The target is a flavin reductase family protein from Thermotogota.

Target sequence: MQPLDMKKQFGIFPMPIVVIGTLHGTKVNFMTAAWAVQVDHNPPMVGMALSKDHLTSANIKTAGWFSINIPTADHVVATDYVGIHSGSETDKSNAFPVFYSRQKKAPMIEGCALSMECRLVQTFEINSDPFFIGKIEALFANGNYLTDDKPDFSKMPPLLYCSTDGSYWQVGERVAKAWSVGRKKDD

Starting minibinder: MVKLVERKGNTVVLQDTESGNEYIVADVKDDELLKEVLEFFAEVAKHYREMGKTGILYFRIVD

Modelled complex:
């Protein structure tokens, strides 16, 4: 083991990539994020660390709603595009095809593996940046990526982000069955 | 203002009477949802008009 310079290398990698959808009124915005996480399952809740300076952060605070969309490799160009450009300087509303739930609280991306409509329930300030907690109020799956009406990871591998060199990766091979491979033979 | 110009099955075509922009909205399965869609897309159309957007835009309602 050797030390690394934390000014050059920091944090956890790889990170799953998501695309966050927000509305300002009915104006659509999308932003790529690598710092999203599941924080509860009953009720289902997510957490996200964002910059206070992003339009997405302002839209979440004002509207109280956002979407999380799970892109696949087919979305990598559009995903990188909305990650590069500021929504305050560039209109990103056409970067993806959009669908709405009947409630119409946030724009969701048609053709993503999974999309969720989330209600803001709490905001923490961590240093200068917000950490948003949202409750998943609706969950939608792309039917092309289902097997037996369940999301099939082999059909819809997410994008991973590696901060060491700024690269996108696909998931490799399945290694083992969780909650099983660690059992002793005599259990 | 948007107006309903065509309804084919559950797909509706709305037109912004000021810009001529069209909004094709799929899966509008009942008249109550159509009323909601007309109100929502009136605001969507205003927004795109203010941005100078022209053309045909596609959406879907998943209920």
């Amino acid at each position: 083991m050797q030390p690394l310079d934390m000014k050059k290398q920091f944090g956890i990698f790889p990170m799953p990539i998501v695309v966050i959808g927000t509305l300002h009124g009915t104006k659509v915005n999308f932003m790529t994020a690598a710092w999203a996480v599941q924080v509860d399952h009953n009720p289902p809740m997510v957490g996200m660390a964002l910059s206070k300076d992003h339009l997405t952060s302002a839209n979440i605070k004002t509207a109280g709603w956002f979407s999380i969309n799970i892109p696949t490799a087919d979305h990598v160009v559009a995903t990188d595009y909305v990650g590069i450009h500021s929504g305050s300087e560039t209109d990103k509303s056409n970067a993806f095809p959009v669908f709405y739930s009947r409630q119409k609280k946030a724009p969701m991306i048609e053709g993503c593996a999974l999309s969720m409509e989330c209600r803001l329930v709490q905001t923490f300030e961590i240093n200068s940046d917000p950490f948003f907690i949202g409750k998943i109020e609706a969950l939608f799956a792309n039917g092309n990526y289902l097997t037996d009406d369940k999301p099939d990871f082999s059909k819809m591998p997410p994008l991973l982000y590696c901060s060491t060199d700024g690269s996108y990766w696909q998931v490799g091979e399945r290694v083992a069955k969780a909650w099983s491979v660690g059992r002793k033979k005599d259990d | 203002m948007v107006k309903l110009v065509e309804r084919k099955g559950n797909t509706v075509v709305l037109q912004d009477t000021e810009s001529g922009n069209e909004y094709i909205v799929a899966d509008v399965k009942d008249d109550e949802l159509l009323k909601e869609v007309l109100e929502f897309f009136a605001e969507v159309a205003k927004h795109y008009r203010e941005m100078g957007k022209t053309g045909i835009l596609y959406f879907r309602i998943v209920d």

All structures and binding effects here are computed estimates, and only experiments could confirm them.

## A tyrosine at position 36

Glu36, on the binder's helix, forms salt bridges with the target's Arg102 and Lys104. Is binding impaired by Glu36Tyr?

Yes, predicted binding is severely impaired, and the mutant cannot be placed on the target with confidence. Tyrosine is bulky and neutral, so it probably leaves both positive side chains without their partner. The starting sequence remains our working design.

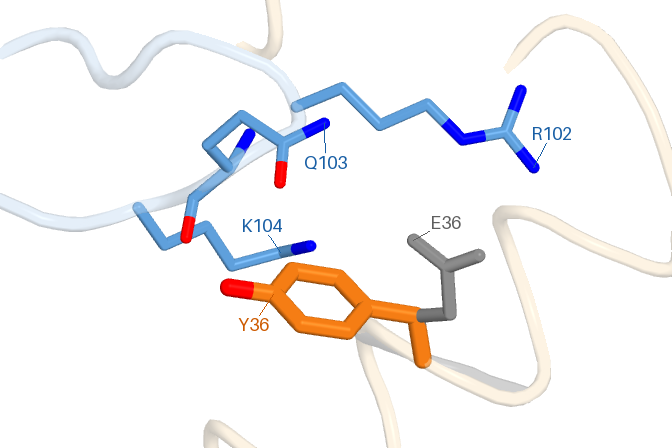
Glu36Tyr laid onto the earlier pose, with the old side chain in gray, the new one in orange and the target's Arg102, Gln103 and Lys104 in blue. Only one of the repeated predictions is pictured each time, with dashes for its possible hydrogen bonds; the text goes by what most predictions agree on, which may be fewer bonds.

## An isoleucine at position 43

Further along the helix, Glu43 rests against the target's Thr26 and hydrogen-bonds to its backbone. Would you call Glu43Ile affinity-enhancing, affinity-reducing or affinity-neutral?

Affinity-reducing, by prediction, and the pose becomes uncertain. Isoleucine's side chain cannot form hydrogen bonds, which may explain the loss. Glu43 stays.

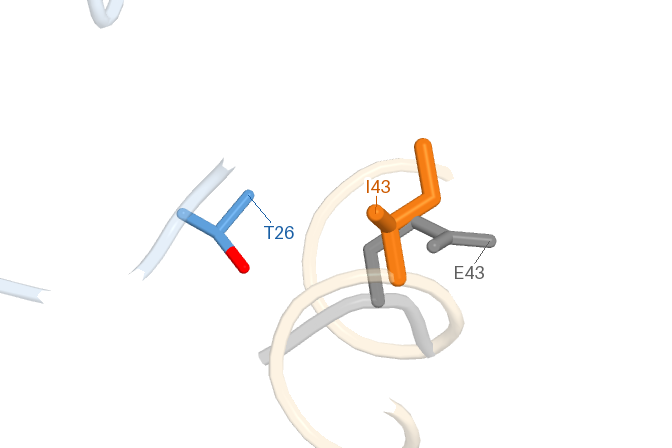
Glu43Ile beside the target's Thr26.

## A tryptophan at position 63

The binder's C-terminal Asp63 lies against the target's Arg102 and forms a salt bridge with it. Does Asp63Trp weaken the interaction?

Yes, the modelled interaction is far weaker, with no reliable pose. Tryptophan can stack on arginine, but a small acidic side chain apparently serves this spot much better. We keep Asp63.

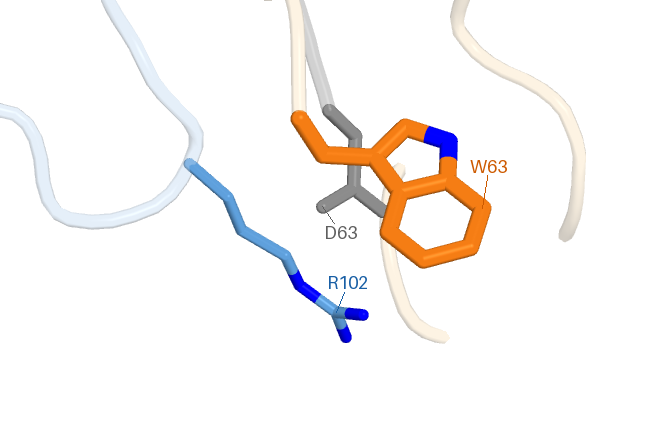
Asp63Trp beside the target's Arg102.

## A lysine at position 61

Ile61, on the binder's fourth strand, only grazes the target's Tyr100, Ser101, Arg102 and Lys104. Does the Ile61Lys mutant show enhanced affinity over the working design?

No, its predicted affinity is greatly diminished, and no dependable pose emerges. Lysine would bring positive charge close to Arg102 and Lys104, and it may also unsettle a strand whose neighbouring residues pair with the target's backbone. The swap is dropped.

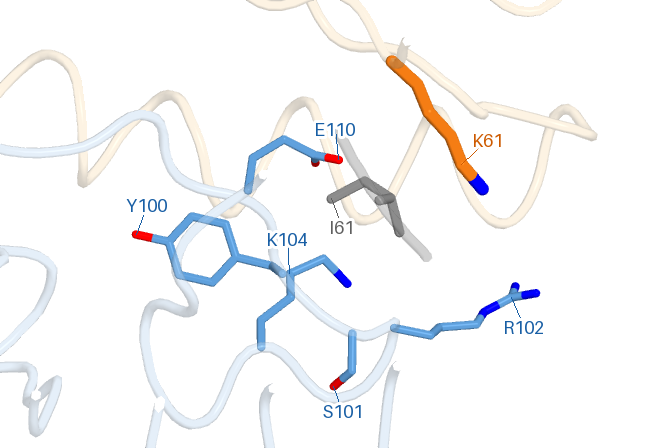
Ile61Lys laid onto the earlier pose, near the target's Tyr100, Ser101, Arg102, Lys104 and Glu110.

## An aspartate at position 51

Back on the binder's helix, Met51 leans on the target's Asp91. Is binding impaired by Met51Asp?

Not at all; it is predicted to be enhanced. Asp51 does sit near the like charge of Asp91, but it forms a salt bridge with the target's Lys27, and that attraction seems to outweigh the repulsion. This mutant becomes the working design.

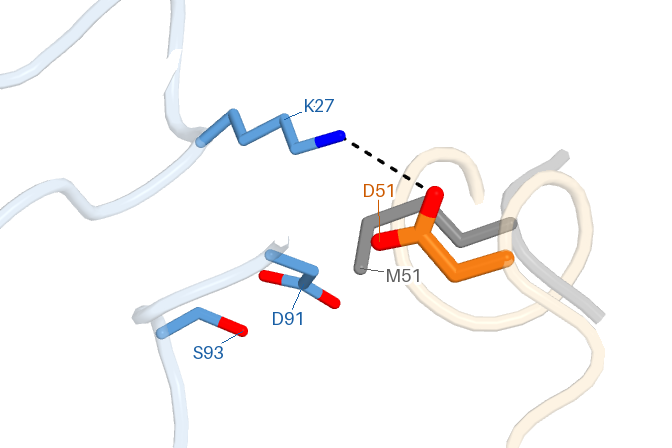
Met51Asp among the target's Lys27, Asp91 and Ser93.

## Position 61 alongside Asp51

In the new working design, the binder's Ile61 sits against the target's Arg102. Where does Ile61Lys fall now: affinity-enhancing, affinity-reducing or affinity-neutral?

It is again computed to be strongly affinity-reducing, with no trustworthy pose. The same result in two backgrounds suggests a local problem, plausibly a positive charge replacing a hydrophobic group beside arginine. Ile61 is retained.

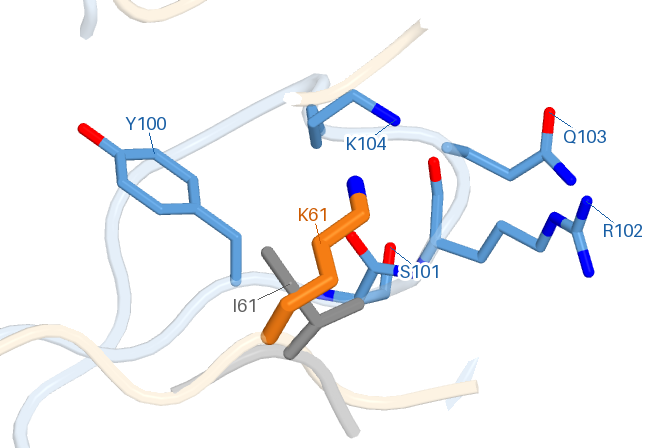
Ile61Lys laid onto the Asp51 design's pose, beside the target's stretch from Tyr100 to Lys104.

## A threonine at position 47

His47, on the binder's helix, touches the target's Thr26 and Lys27, hydrogen-bonding to the backbone of both and making a further hydrogen bond to Thr26. Does His47Thr weaken the interaction?

No, the predicted interaction tightens. Thr47 keeps a hydrogen bond to Thr26 and still lies against Lys27, but the backbone bonds go. The binder's Glu43 and Lys53 also stop packing against the target's Thr26 and Asn94, respectively. A smaller polar residue may fit more comfortably, though the contacts alone do not explain the gain. Thr47 joins Asp51 in the working design.

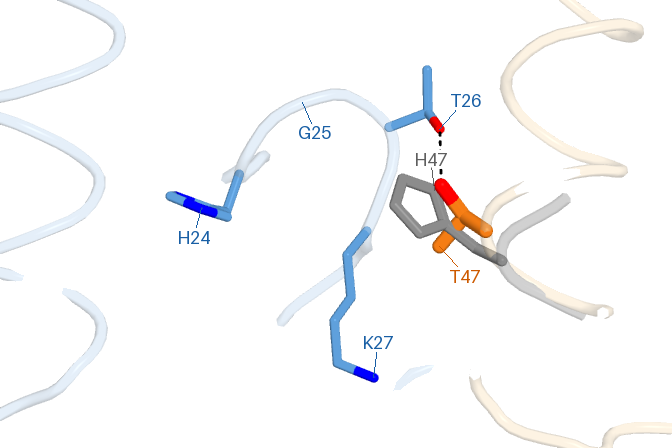
His47Thr beside the target's His24, Gly25, Thr26 and Lys27.

## A methionine at position 33

Leu33, early in the binder's helix, presses on the target's Arg102. Does the Leu33Met mutant show enhanced affinity over the working design?

Yes, the modelled affinity is enhanced. Met33 rests on the same arginine, while two salt bridges disappear: binder Asp30 with target Arg102, and binder Glu36 with target Lys104. Flexible methionine may follow the arginine's long side chain better than branched leucine, but that is conjecture. We carry Met33 forward.

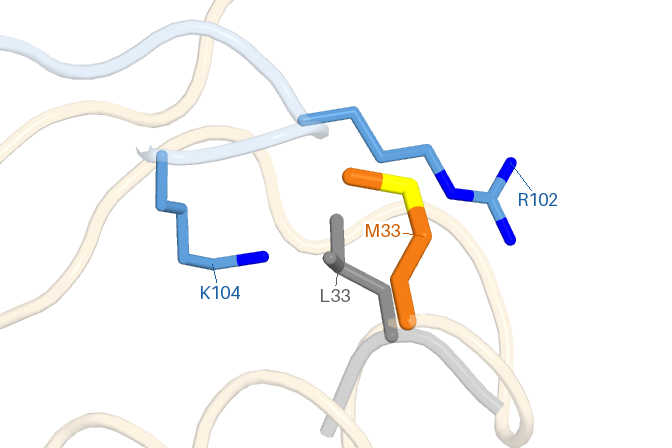
Leu33Met near the target's Arg102 and Lys104.

## An isoleucine at position 25

Val25, on the binder's third strand, makes no lasting contact with the target. Is binding impaired by Val25Ile?

No, predicted binding is preserved. Ile25 also stays clear of the target, and both side chains are branched, hydrophobic and well suited to strands. With no clear gain, we keep valine.

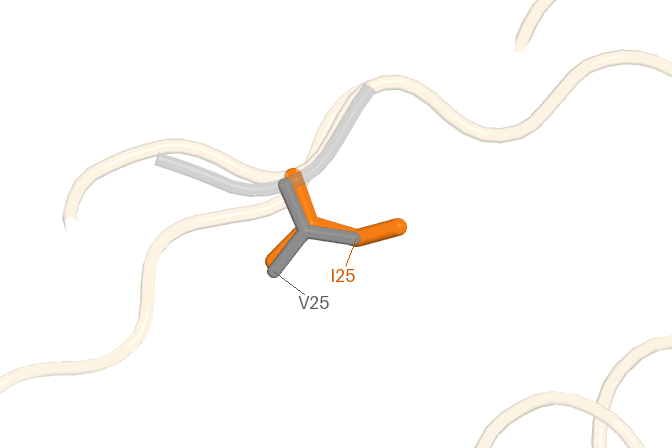
Val25Ile, with no target residue close enough to draw.

## A glutamate at position 35

The binder's Lys35 is next to Glu36 on the helix, yet has no steady partner on the target. Is the charge reversal Lys35Glu affinity-enhancing, affinity-reducing or affinity-neutral?

Essentially affinity-neutral, in the prediction. Glu35 finds no partner either, which suggests that an added acid needs to reach a positive group to be useful. The working design is unchanged.

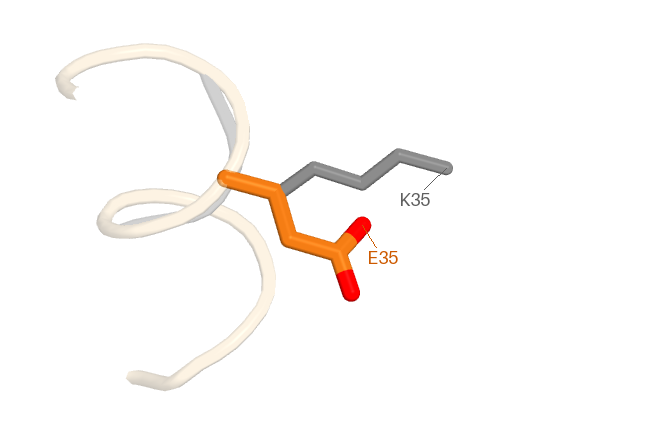
Lys35Glu, with no target residue near enough to show.

## A leucine at position 59

Phe59, on the binder's fourth strand, lies against the target's Val98 and Tyr100. Does Phe59Leu weaken the interaction?

Yes, it greatly weakens the computed interaction. Leu59 still reaches Val98 but loses Tyr100, and the return of the salt bridge from binder Glu36 to target Lys104 does not make up for it. The broad aromatic ring seems necessary to span both residues, so Phe59 stays.

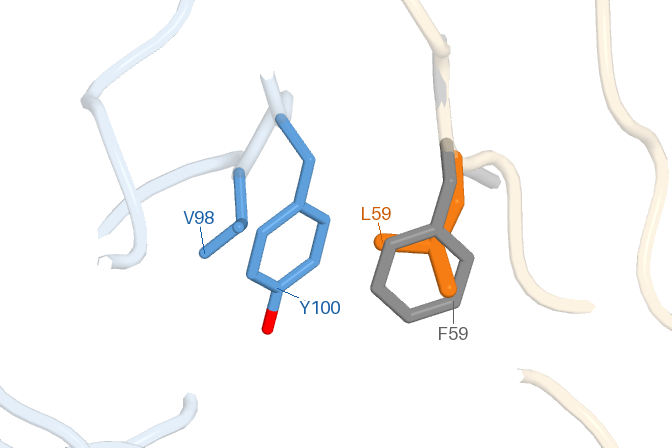
Phe59Leu beside the target's Val98 and Tyr100.

## A phenylalanine at position 23

Tyr23, on the binder's third strand, has no sustained contact with the target. Does the Tyr23Phe mutant show enhanced affinity over the working design?

No, the expected affinity is comparable. Phe23 likewise stays out of the interface, and the missing hydroxyl appears to matter little. The swap is not adopted.

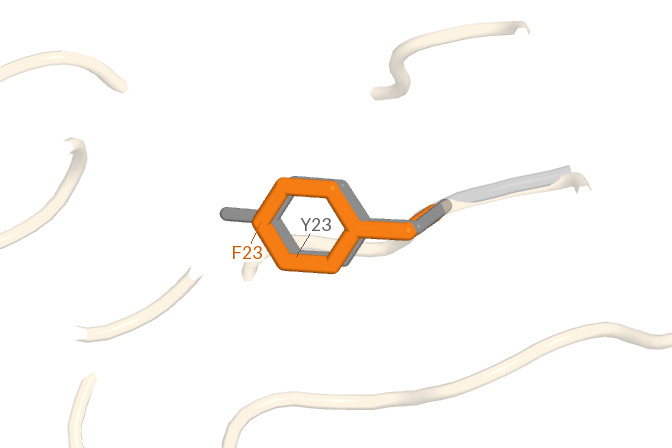
Tyr23Phe, with no target residue in drawing range.

## An aspartate at position 36

In the working design, the helix's Glu36 holds a salt bridge with the target's Arg102. Is binding impaired by Glu36Asp?

Yes, predicted binding is impaired. One carbon shorter, Asp36 only brushes the target's Arg102 and Lys104, although the binder's Asp30 regains its bridge to Arg102. Together with the tyrosine mutant, this suggests that the position needs both negative charge and reach. Glutamate remains.

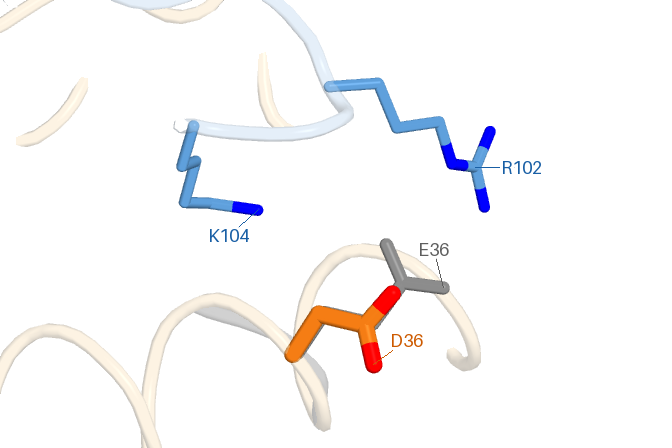
Glu36Asp near the target's Arg102 and Lys104.

## A serine at position 51

The binder's Asp51 lies against the target's Lys27 and forms a salt bridge with it, while sitting close to the target's Asp91. How would you classify Asp51Ser: affinity-enhancing, affinity-reducing or affinity-neutral?

It is predicted to be affinity-reducing. Ser51 makes no steady contact, though the binder's Lys53 gains a hydrogen bond to the target's Asn94. Aspartate has now outperformed both methionine and serine, supporting the idea that pairing with Lys27 is worth the nearby like charge. We keep Asp51.

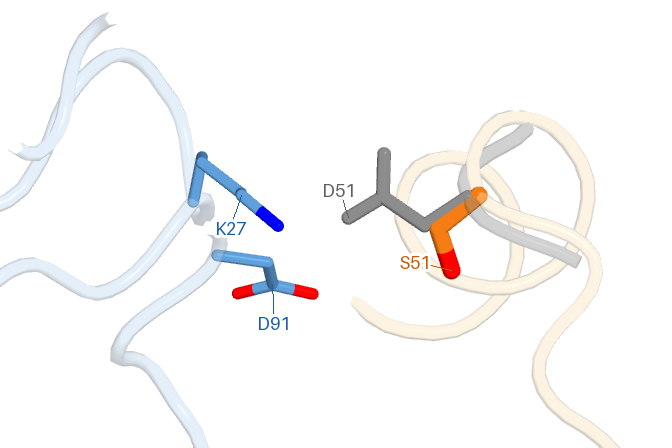
Asp51Ser near the target's Lys27 and Asp91.

## A glutamine at position 40

Phe40, midway along the binder's helix, nestles against the target's Thr26, Tyr100 and Lys104. Does Phe40Gln weaken the interaction?

Yes, the modelled interaction weakens sharply, and the pose is no longer well defined. Polar, flexible glutamine probably cannot replace a flat hydrophobic ring that touches all three residues at once. Phe40 stays.

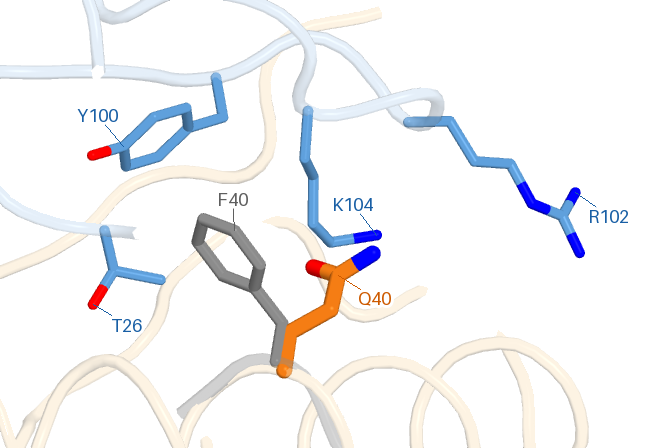
Phe40Gln laid onto the earlier pose, among the target's Thr26, Tyr100, Arg102 and Lys104.

## What this target wants

The best design overall is Leu33Met/His47Thr/Met51Asp, which has a confidently modelled interface and is predicted to bind far better than the starting design.

Final sequence: MVKLVERKGNTVVLQDTESGNEYIVADVKDDEMLKEVLEFFAEVAKTYREDGKTGILYFRIVD

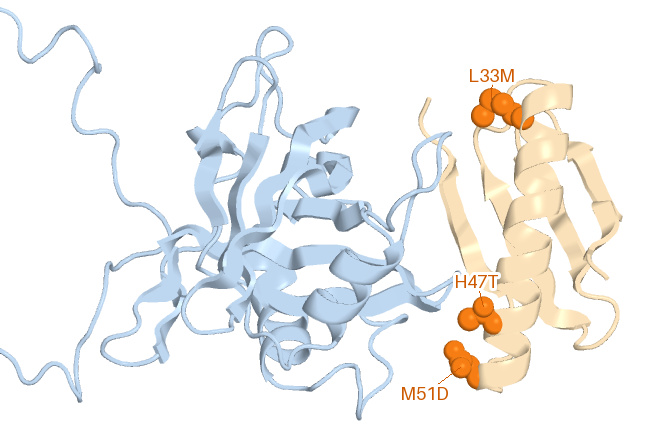
The whole final complex, with the target in pale blue, the binder in pale orange and the side chains that differ from the start as orange spheres.

The predictions favor aromatic rings at binder positions 40 and 59, both against the target's Tyr100. Around the target's Arg102, they favor a long acid at 36, aspartate at 63, methionine at 33 and isoleucine over lysine at 61. Along the target's Thr26 and Lys27, they favor hydrogen-bonding glutamate at 43, compact threonine at 47 and aspartate at 51.

Other modelled contacts were never tested by a swap. The binder's Arg60 and Val62 pair with the target's backbone at Tyr100 and Arg102, and Val62 also rests on Phe99 and Phe140. Salt bridges join binder Glu32, Lys53 and Arg60 to target Arg102, Asp91 and Glu110, respectively.

The predictions argue against giving up either aromatic ring, removing the acids at 36, 43, 51 or 63, shortening Glu36, or placing lysine at 61. The swaps tried at 23, 25 and 35, which have no steady target contact, make little predicted difference.